# Side-chain requirements of a minibinder against a LacI-type protein

A tyrosine on one of the target's helices stands out at this site, touched by both the amino-terminal loop and the first helix of a 73-residue minibinder. The target is an HTH lacI-type domain-containing protein from Eubacteriales. All structures here are computer models, and the effects on binding are predicted from them rather than measured.

Target sequence: MKKRRVTMKDVAEKAGVSTATVSYVLNYSNTERISHETRLKVFEAANELNYIPNIEAKSLSGKKSYMVGVIINKKENCRKSKVYQYYDLADEMRIILNDMGYDMFLVSAEEIEQGAALGLRRALDAVFIVDMEEEIFRKLASQFYVPAIFIDGYVSDPLFCKILVNGEELLDKAEEQLGKDFYVVMEDCFNNNLLKSVKKRIDDQNIFIHKKGNSLPEFLQTHRQQKGLVIGEILGMQAESYVDNRNLCVVVQSDMDLMLLPDTKILVVSNKEKARKAIEVMRKLLRVDGKQEDPEPVHEIVYVDIH

Starting binder, which serves as the first working design: MSLLDGADDLMIEAFEKYMELKELYKQFAVTEDPEEKRELVKQIYDALSWLNTDAGEPYDENYEVFKDNLLKK

This is the structural model for those sequences.
């Protein structure tokens, strides 16, 4: 006896909507009149049923602009030691997108909230949102009727694919280099997903967050007998001035042209790979290179490798 | 070098300073003259200091410690 295949009608029944609504939600077509709550119900139903959408009905239903937006969170208190990383990530994404025939436009969350980018909401094929407070992410994402992909941030909403560094894996690899008892130095991220992972394993007195009013030199001097994980190359260079670099492991965004002392241990979370994985999610959601009869599944969370 | 569409002045400046820092570090690595090395160390310190501060906030890293560590390389 053959197992009955899950249909769009089954998804519609479970979600409590019409099959037309299921089709619009899953194909990202004509969605500007469909509430977020309804879209969430459809995706939750499809995921619970392991529904794989029929690609025939959806691939080129709307006008394509071949433009992609990248939204960053920039506030007056955003440190320059963090801001260069956003530029680097965006530029890696631009290179890949340009090779695919897409133009990329970088915009801040503040510009969107001020209405400066009202035309972008319908002019984009997809949007990437980077390191954003969960509440602000939800507000921004609700303004777009195209796929929204979250980079370096978590939200408990299966509508949005998240591209993440696995914080537990990062700490496991740091432990391999440093042993079990180490402090953590990190930038002040707007999304707290990585910090939550760190706090599960590292006591608060051993966590330094680089923000106004916190002295890294004082923290490092207090912890000079302890080994440390430093997330960010610029922070790592500063840390080498205050502690024995043989006690450090530094997380860097590229293994090319490192500015660290030769004996300093590193872990690489490549921005090039992060960009590649984020854009692969976009490719799957838009079916840009989808030659298969059935669409490939898109996972809710995609992890960047740690080397 | 292309500018990203929509990048603001701070973002461009921060990335350009980061790239300047990488170039200074490469020059330092191949420079043998002690006086030229010391000049490069000062330029590296100044660029790193700028990247680690917000506008109007003093950089609190000790230059002599930084210099001694970098010249050890």
């Amino acid at each position: 006896m053959k197992k009955r295949r899950v249909t769009m009608k089954d998804v519609a029944e479970k979600a409590g909507v019409s099959t037309a609504t299921v089709s619009y939600v899953l194909n990202y077509s004509n969605t500007e009149r469909i509430s977020h709550e309804t879209r969430l119900k459809v995706f939750e139903a499809a995921n619970e049923l392991n529904y794989i959408p029929n690609i025939e009905a959806k691939s080129l239903s709307g006008k394509k602009s071949y433009m992609v937006g990248v939204i960053i969170n920039k506030k007056e208190n955003c440190r320059k030691s963090k801001v260069y990383q956003y530029y680097d990530l965006a530029d890696e994404m631009r290179i890949i997108l340009n090779d695919m025939g897409y133009d990329m436009f970088l915009v801040s969350a503040e510009e969107i909230e001020q209405g400066a980018a009202l035309g972008l909401r319908r002019a984009l094929d997809a949007v990437f949102i980077v390191d954003m407070e969960e509440e602000i992410f939800r507000k921004l994402a609700s303004q777009f009727y195209v796929p929204a992909i979250f980079i370096d941030g978590y939200v408990s909403d299966p509508l949005f694919c998240k591209i993440l560094v696995n914080g537990e894996e990062l700490l496991d690899k740091a432990e391999e280099q440093l042993g079990k008892d180490f402090y953590v130095v990190m930038e002040d991220c707007f999304n707290n997903n990585l910090l939550k992972s760190v706090k599960k394993r590292i006591d608060d007195q051993n966590i330094f967050i680089h923000k106004k009013g916190n002295s890294l030199p004082e923290f490092l001097q207090t912890h000079r007998q302890q080994k440390g994980l430093v997330i960010g190359e610029i922070l790592g260079m500063q840390a080498e001035s205050y502690v024995d670099n043989r006690n450090l492991c530094v997380v860097v965004q590229s293994d090319m042209d490192l500015m660290l002392l030769p004996d300093t241990k590193i872990l690489v979370v490549s921005n090039k790979e992060k960009a590649r994985k984020a854009i692969e999610v976009m490719r799957k959601l838009l079916r840009v290179d989808g030659k298969q009869e059935d669409p490939e599944p898109v996972h809710e969370i995609v992890y960047v490798d740690i080397h | 070098m292309s500018l990203l569409d929509g990048a603001d002045d701070l973002m461009i400046e921060a990335f350009e300073k980061y790239m300047e820092l990488k170039e200074l570090y490469k020059q330092f690595a191949v420079t043998e003259d002690p006086e030229e090395k010391r000049e490069l160390v000062k330029q590296i310190y100044d660029a790193l200091s700028w990247l680690n501060t917000d506008a109007g906030e003093p950089y609190d890293e000790n230059y002599e410690v930084f210099k001694d560590n970098l010249l050890k390389k």

1. The Ala14Gln, Tyr18Gln and Glu57Tyr variant is predicted to bind far less tightly than the working design. Originally, Ala14 and Tyr18 in the first helix meet a largely hydrophobic target patch including Val83, Tyr84, Ile234 and Met259, while loop residue Glu57 pairs with target Arg79. Polar glutamines may suit that patch poorly, and tyrosine lacks the pairing charge, but the variant cannot be placed reliably enough to tell.

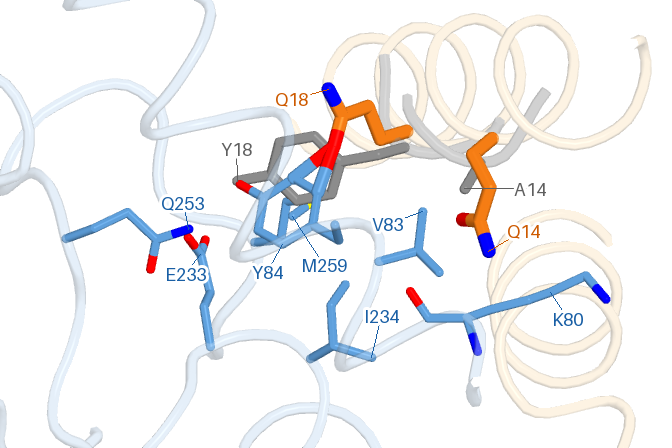
Tyr18Gln and Ala14Gln near target Val83, Tyr84 and Ile234, with old side chains gray, new ones orange and target residues blue. Dashes in these pictures mark polar contacts in a single prediction; the text follows the consensus of the predictions, so the two can differ.

2. For Leu10Tyr, Phe15Tyr and Leu51Glu, the predicted effect on binding is unfavorable. Both tyrosines still reach the target from the first helix. In the second, Glu51 gains a salt bridge to target Arg79 but gives up leucine's contact with Ile234, and binder Tyr18 separates from target Met259. The new polar contacts may not repay the lost hydrophobic ones.

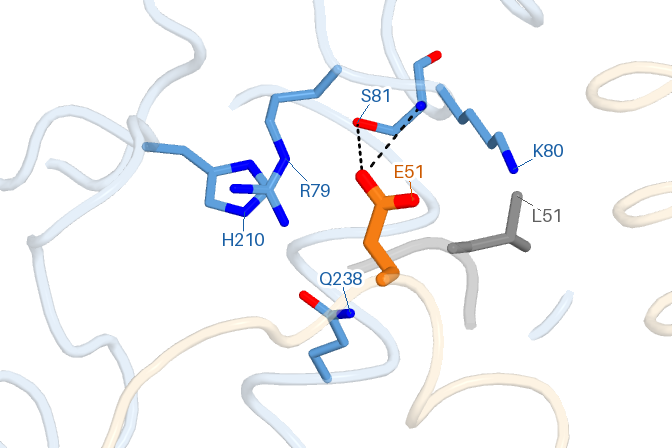
Leu51Glu near target Arg79 and Ser81, with the old binder laid onto the new pose.

3. Calculations indicate that Tyr25Arg, Asp54Tyr and Lys73Arg are together roughly neutral toward complex formation. Arg25, in the first helix, adds a salt bridge to target Glu240, and terminal Arg73 hydrogen-bonds to the target backbone. Tyr54 spreads across the target loops bearing Asn77 and Lys212 but forfeits the salt bridge to Arg79. Gains and losses may cancel, and the starting design is retained.

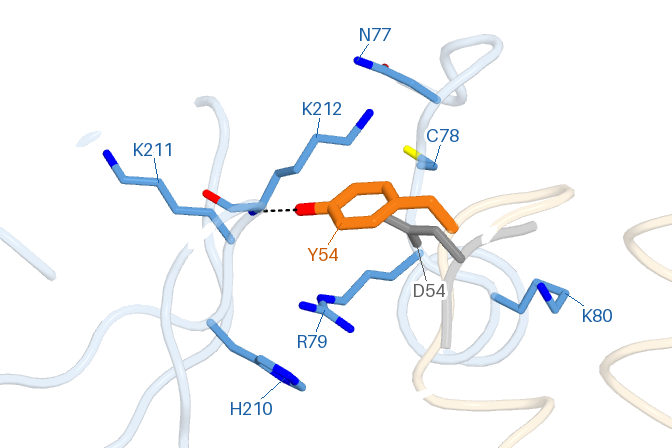
Asp54Tyr beside target Asn77, Arg79 and Lys212.

4. What Ala7Asn, Lys22Tyr and Leu51Ser do is sharply reduce predicted binding. Beforehand, Ala7 only grazes the target, Lys22 lies against target Met259, and Leu51 against Ile234. The variant has no dependable modelled position, though this second setback with a polar residue at 51 suggests that leucine's hydrophobic bulk matters.

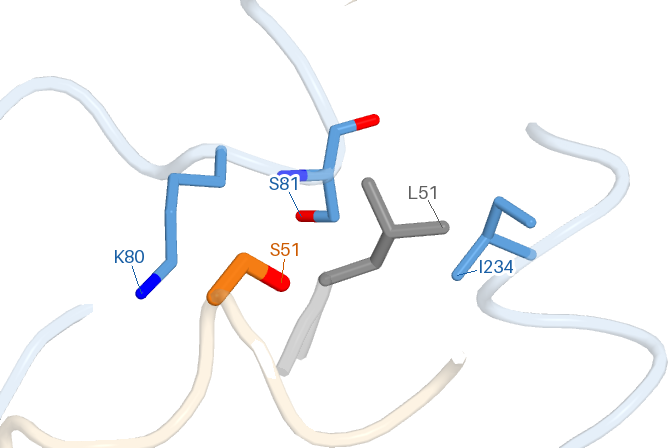
Leu51Ser near target Ser81 and Ile234, with the variant laid onto the earlier pose.

5. The Leu4Asn, Lys26Leu and Glu57Arg variant is expected to bind far less tightly than the working design. Leu4 nestles among target Tyr87, Ala90, Asp91 and Arg94, whereas polar Asn4 finds no lasting partner. Reversing the charge at 57 removes the salt bridge to target Arg79, and position 26 makes no stable contact in either form. Either lost anchor could account for the decline.

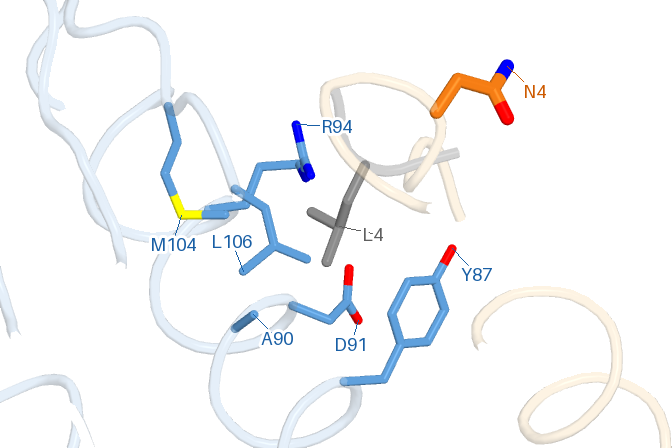
Leu4Asn beside target Tyr87, Ala90, Asp91 and Arg94.

6. For Ser2Glu, Asp5Glu and Tyr18Phe, the computed effect on binding is favorable. Phe18 loses the hydrogen bond to target Glu233 but stays among Tyr84, Ile234 and Met259, and binder Phe15 now also reaches Tyr84. Glu5 preserves the backbone pairing with target Leu106, while Glu2 gives up a backbone hydrogen bond to Tyr87. The hydrophobic patch may prefer a ring without a hydroxyl, although that change is not isolated. All three mutations enter the working design.

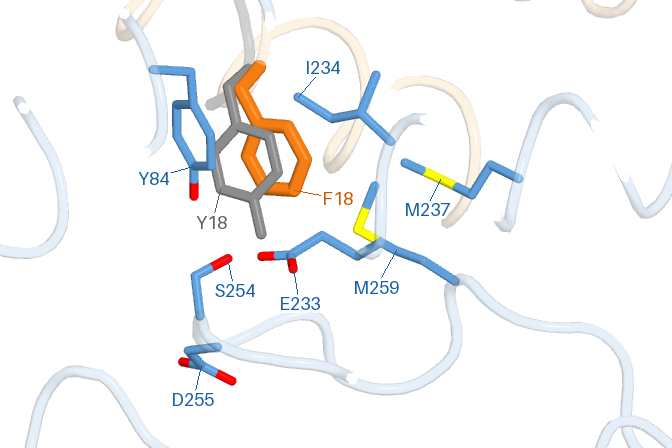
Tyr18Phe among target Tyr84, Glu233, Ile234 and Met259.

7. Calculations indicate that Tyr25Pro and Asp54Glu strongly disfavor complex formation. Glu54 forms a salt bridge with target Arg79, but position 25 loses target Met237, and binder Phe18 withdraws from Glu233 and Ile234. Proline cannot donate a helical hydrogen bond and plausibly distorts the first helix.

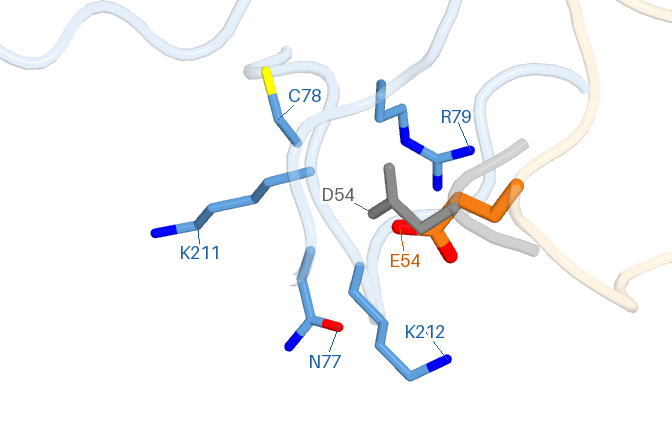
Asp54Glu near target Arg79 and Lys212.

8. What Asp8Ser and Tyr25Arg do is strengthen predicted binding. Like the tyrosine, Arg25 lies along target Met237 and Met259, but it adds a salt bridge to Glu240 and a hydrogen bond to the Met259 backbone. Ser8 surrenders a salt bridge to target Lys74, while binder Glu57 regains one to Arg79. Arginine's long stem and charged tip seem suited to this mixed surface, a benefit perhaps masked in variant 3. Both mutations are carried forward.

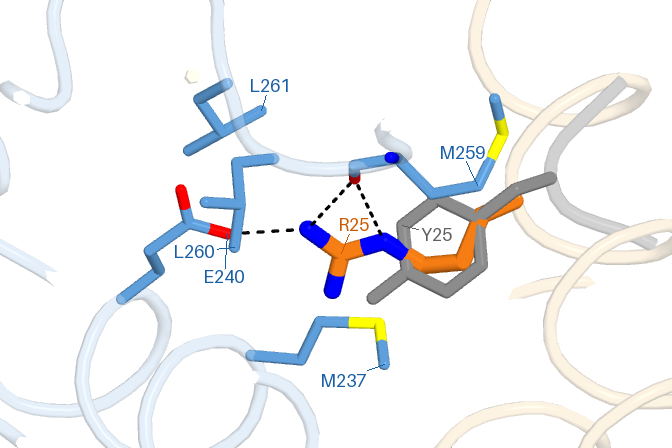
Tyr25Arg beside target Met237, Glu240 and Met259.

9. The Asn52Gln, Thr53Ser and Val65Glu variant is predicted to bind less tightly than the working design. At the end of the second helix, Gln52 touches target Ile234 but lacks asparagine's hydrogen bonds to Arg79, His210 and Gln238, and binder Glu57 loses its salt bridge. Ser53 and Glu65 keep their respective target partners, Lys80 and Tyr242. The thinner polar network may explain the result.

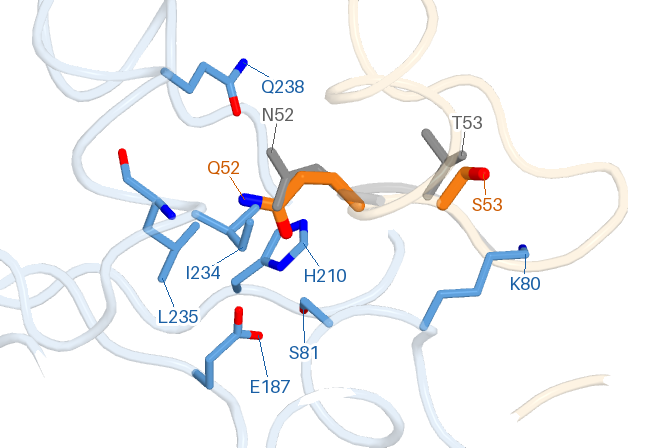
Asn52Gln and Thr53Ser near target Lys80, His210 and Gln238.

10. For Leu4Ala, Met11Lys, Leu48Val and Glu57Asp, the predicted effect on binding is highly unfavorable. No trustworthy arrangement emerges, so only the old contacts offer clues. Met11, in the first helix, occupies a pocket of target Ile72, Val83, Tyr86, Tyr87 and Leu106, where burying a charge would probably be costly. The other mutations all shorten side chains that touch the target.

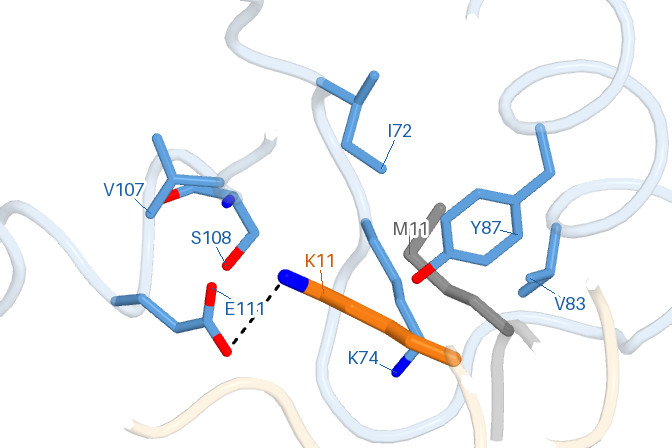
Met11Lys near target Ile72, Val83 and Tyr87.

11. Calculations indicate that Trp50Tyr, Asn52Gln and Thr53Ser disfavor complex formation. In the second helix, Tyr50 still touches target Lys80 but loses its backbone hydrogen bond there, whereas Ser53 keeps its own. Gln52 lacks the bonds to target His210 and Gln238, and binder Val65 and Phe66 leave target Tyr242. Several modest losses may be accumulating.

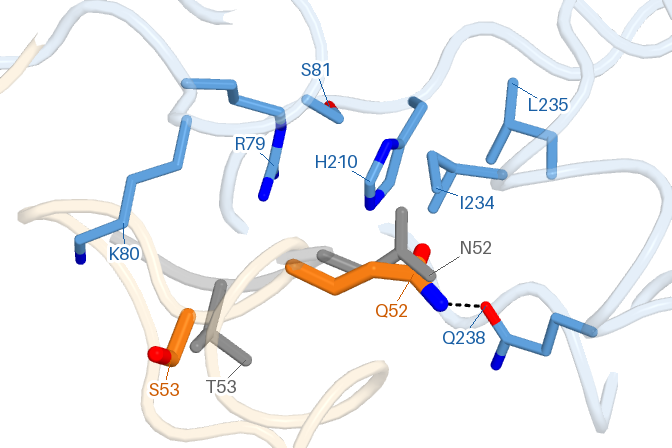
Asn52Gln and Thr53Ser beside target Arg79, Lys80, His210 and Gln238.

12. What Leu4Met, Asn52Gln, Ala55Pro and Val65Glu do is improve predicted binding. The longer, flexible Met4 retains leucine's neighbors and extends to target Met104 and Leu106. Loop residue Pro55 meets target Asn77, and Glu65, in the third helix, stays against Tyr242. This time Gln52 keeps asparagine's hydrogen bonds while also reaching target Ile234. Since Gln52 and Glu65 also occur in variant 9, the difference probably lies with Met4, Pro55 or the retained Thr53. All four mutations join the working design.

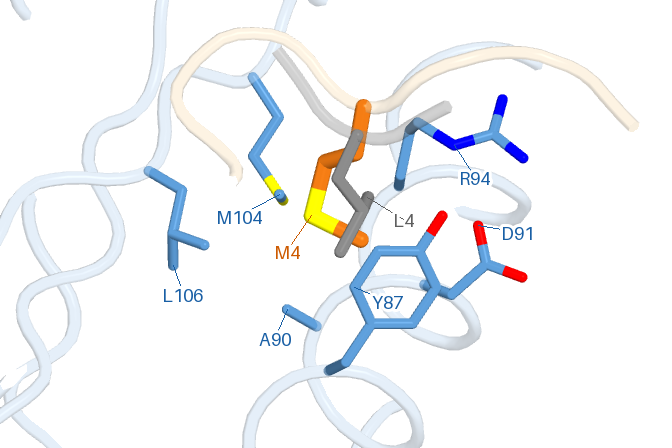
Leu4Met among target Tyr87, Arg94, Met104 and Leu106.

13. The Met4Pro and Trp50Tyr variant is modelled as binding far less tightly than the working design. Tyr50 preserves tryptophan's contacts with target Lys80, but Pro4 loses Ala90 and Asp91, and binder Gly6 and Ser8 release target Lys75. Rigid proline may redirect the amino-terminal loop, although Tyr50, also present in variant 11, could contribute.

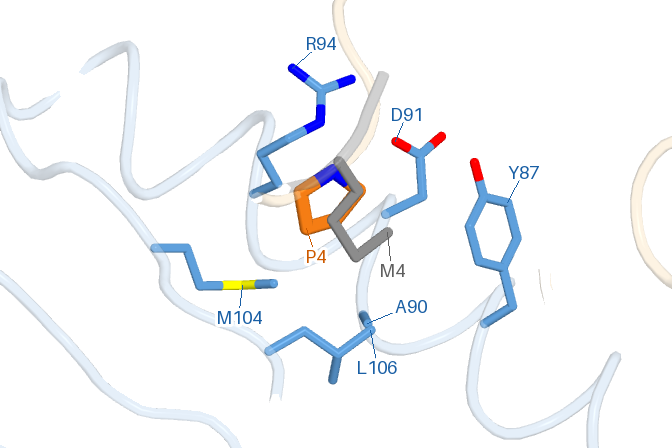
Met4Pro near target Tyr87, Ala90 and Asp91.

14. For Met1Arg, Arg25Ser and Lys73Gly, the computed effect on binding is strongly unfavorable. Short Ser25 loses target Met237 and the salt bridge to Glu240, while Gly73 loses Leu261 and the hydrogen bonds to the Glu240 and Val243 backbones. Position 1 has little contact to lose. The binder shifts, plausibly because two attachments to the same region disappear together.

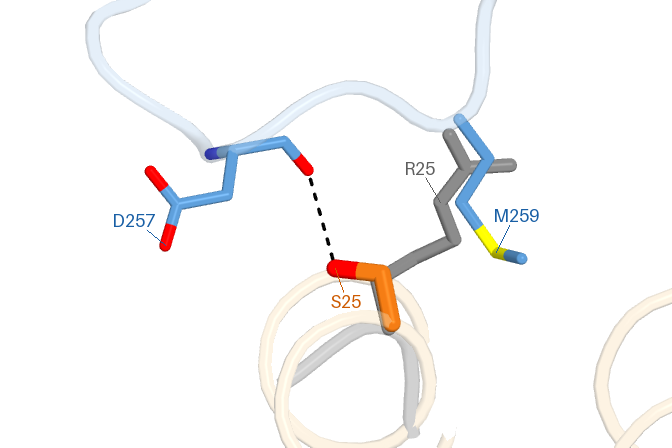
Arg25Ser near target Asp257 and Met259, with the old binder laid onto the new pose.

15. Calculations indicate that Met4Phe, Gly6Met, Ser8Asp and Lys26Arg disfavor complex formation. Positions 4, 6 and 8 all disengage, binder Glu5 loses its backbone pairing with target Leu106, and Arg26 trades contact with target Asp257 for a faint brush with Met259. The loop may be unable to accommodate a bulky ring at 4 or to spare glycine's flexibility at 6.

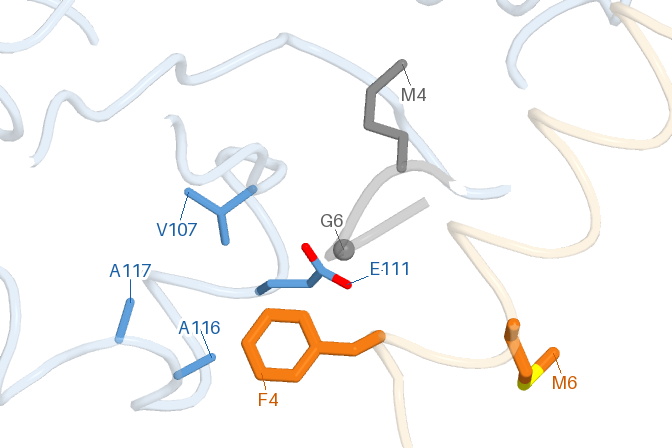
Met4Phe and Gly6Met near target Val107 and Glu111, with the old binder laid onto the new pose.

The best design is variant 12, which is predicted to bind far better than the start. It carries Ser2Glu, Leu4Met, Asp5Glu, Asp8Ser, Tyr18Phe, Tyr25Arg, Asn52Gln, Ala55Pro and Val65Glu.

Final sequence: MELMEGASDLMIEAFEKFMELKELRKQFAVTEDPEEKRELVKQIYDALSWLQTDPGEPYDENYEEFKDNLLKK

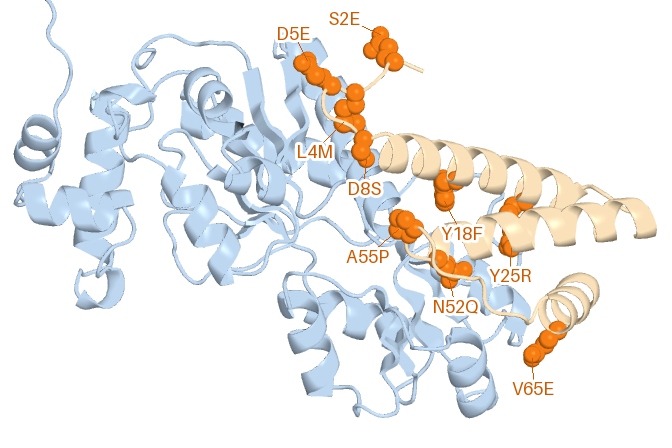
The final complex, with the target pale blue, the binder pale orange and side chains that differ from the start as orange spheres.

Because the mutations come in groups, preferences at single positions remain inferences. The predictions favor a hydrophobic face on the binder: a flexible nonpolar chain at 4 and methionine at 11 around target Tyr87 and Leu106, a small residue at 14, aromatic rings at 15 and 18 beside target Tyr84, and leucine at 51 against target Ile234. Around this face they favor arginine at 25 and a long basic chain at 73 near target Glu240, acidic residues at 54 and 57 facing target Arg79, and a segment from 50 to 53 that keeps its tryptophan, its threonine and its backbone bonds to target Arg79 through Ser81. They argue against polar or charged replacements on the hydrophobic face, proline at 4 or 25, shortening the basic anchors, and crowding the amino-terminal loop.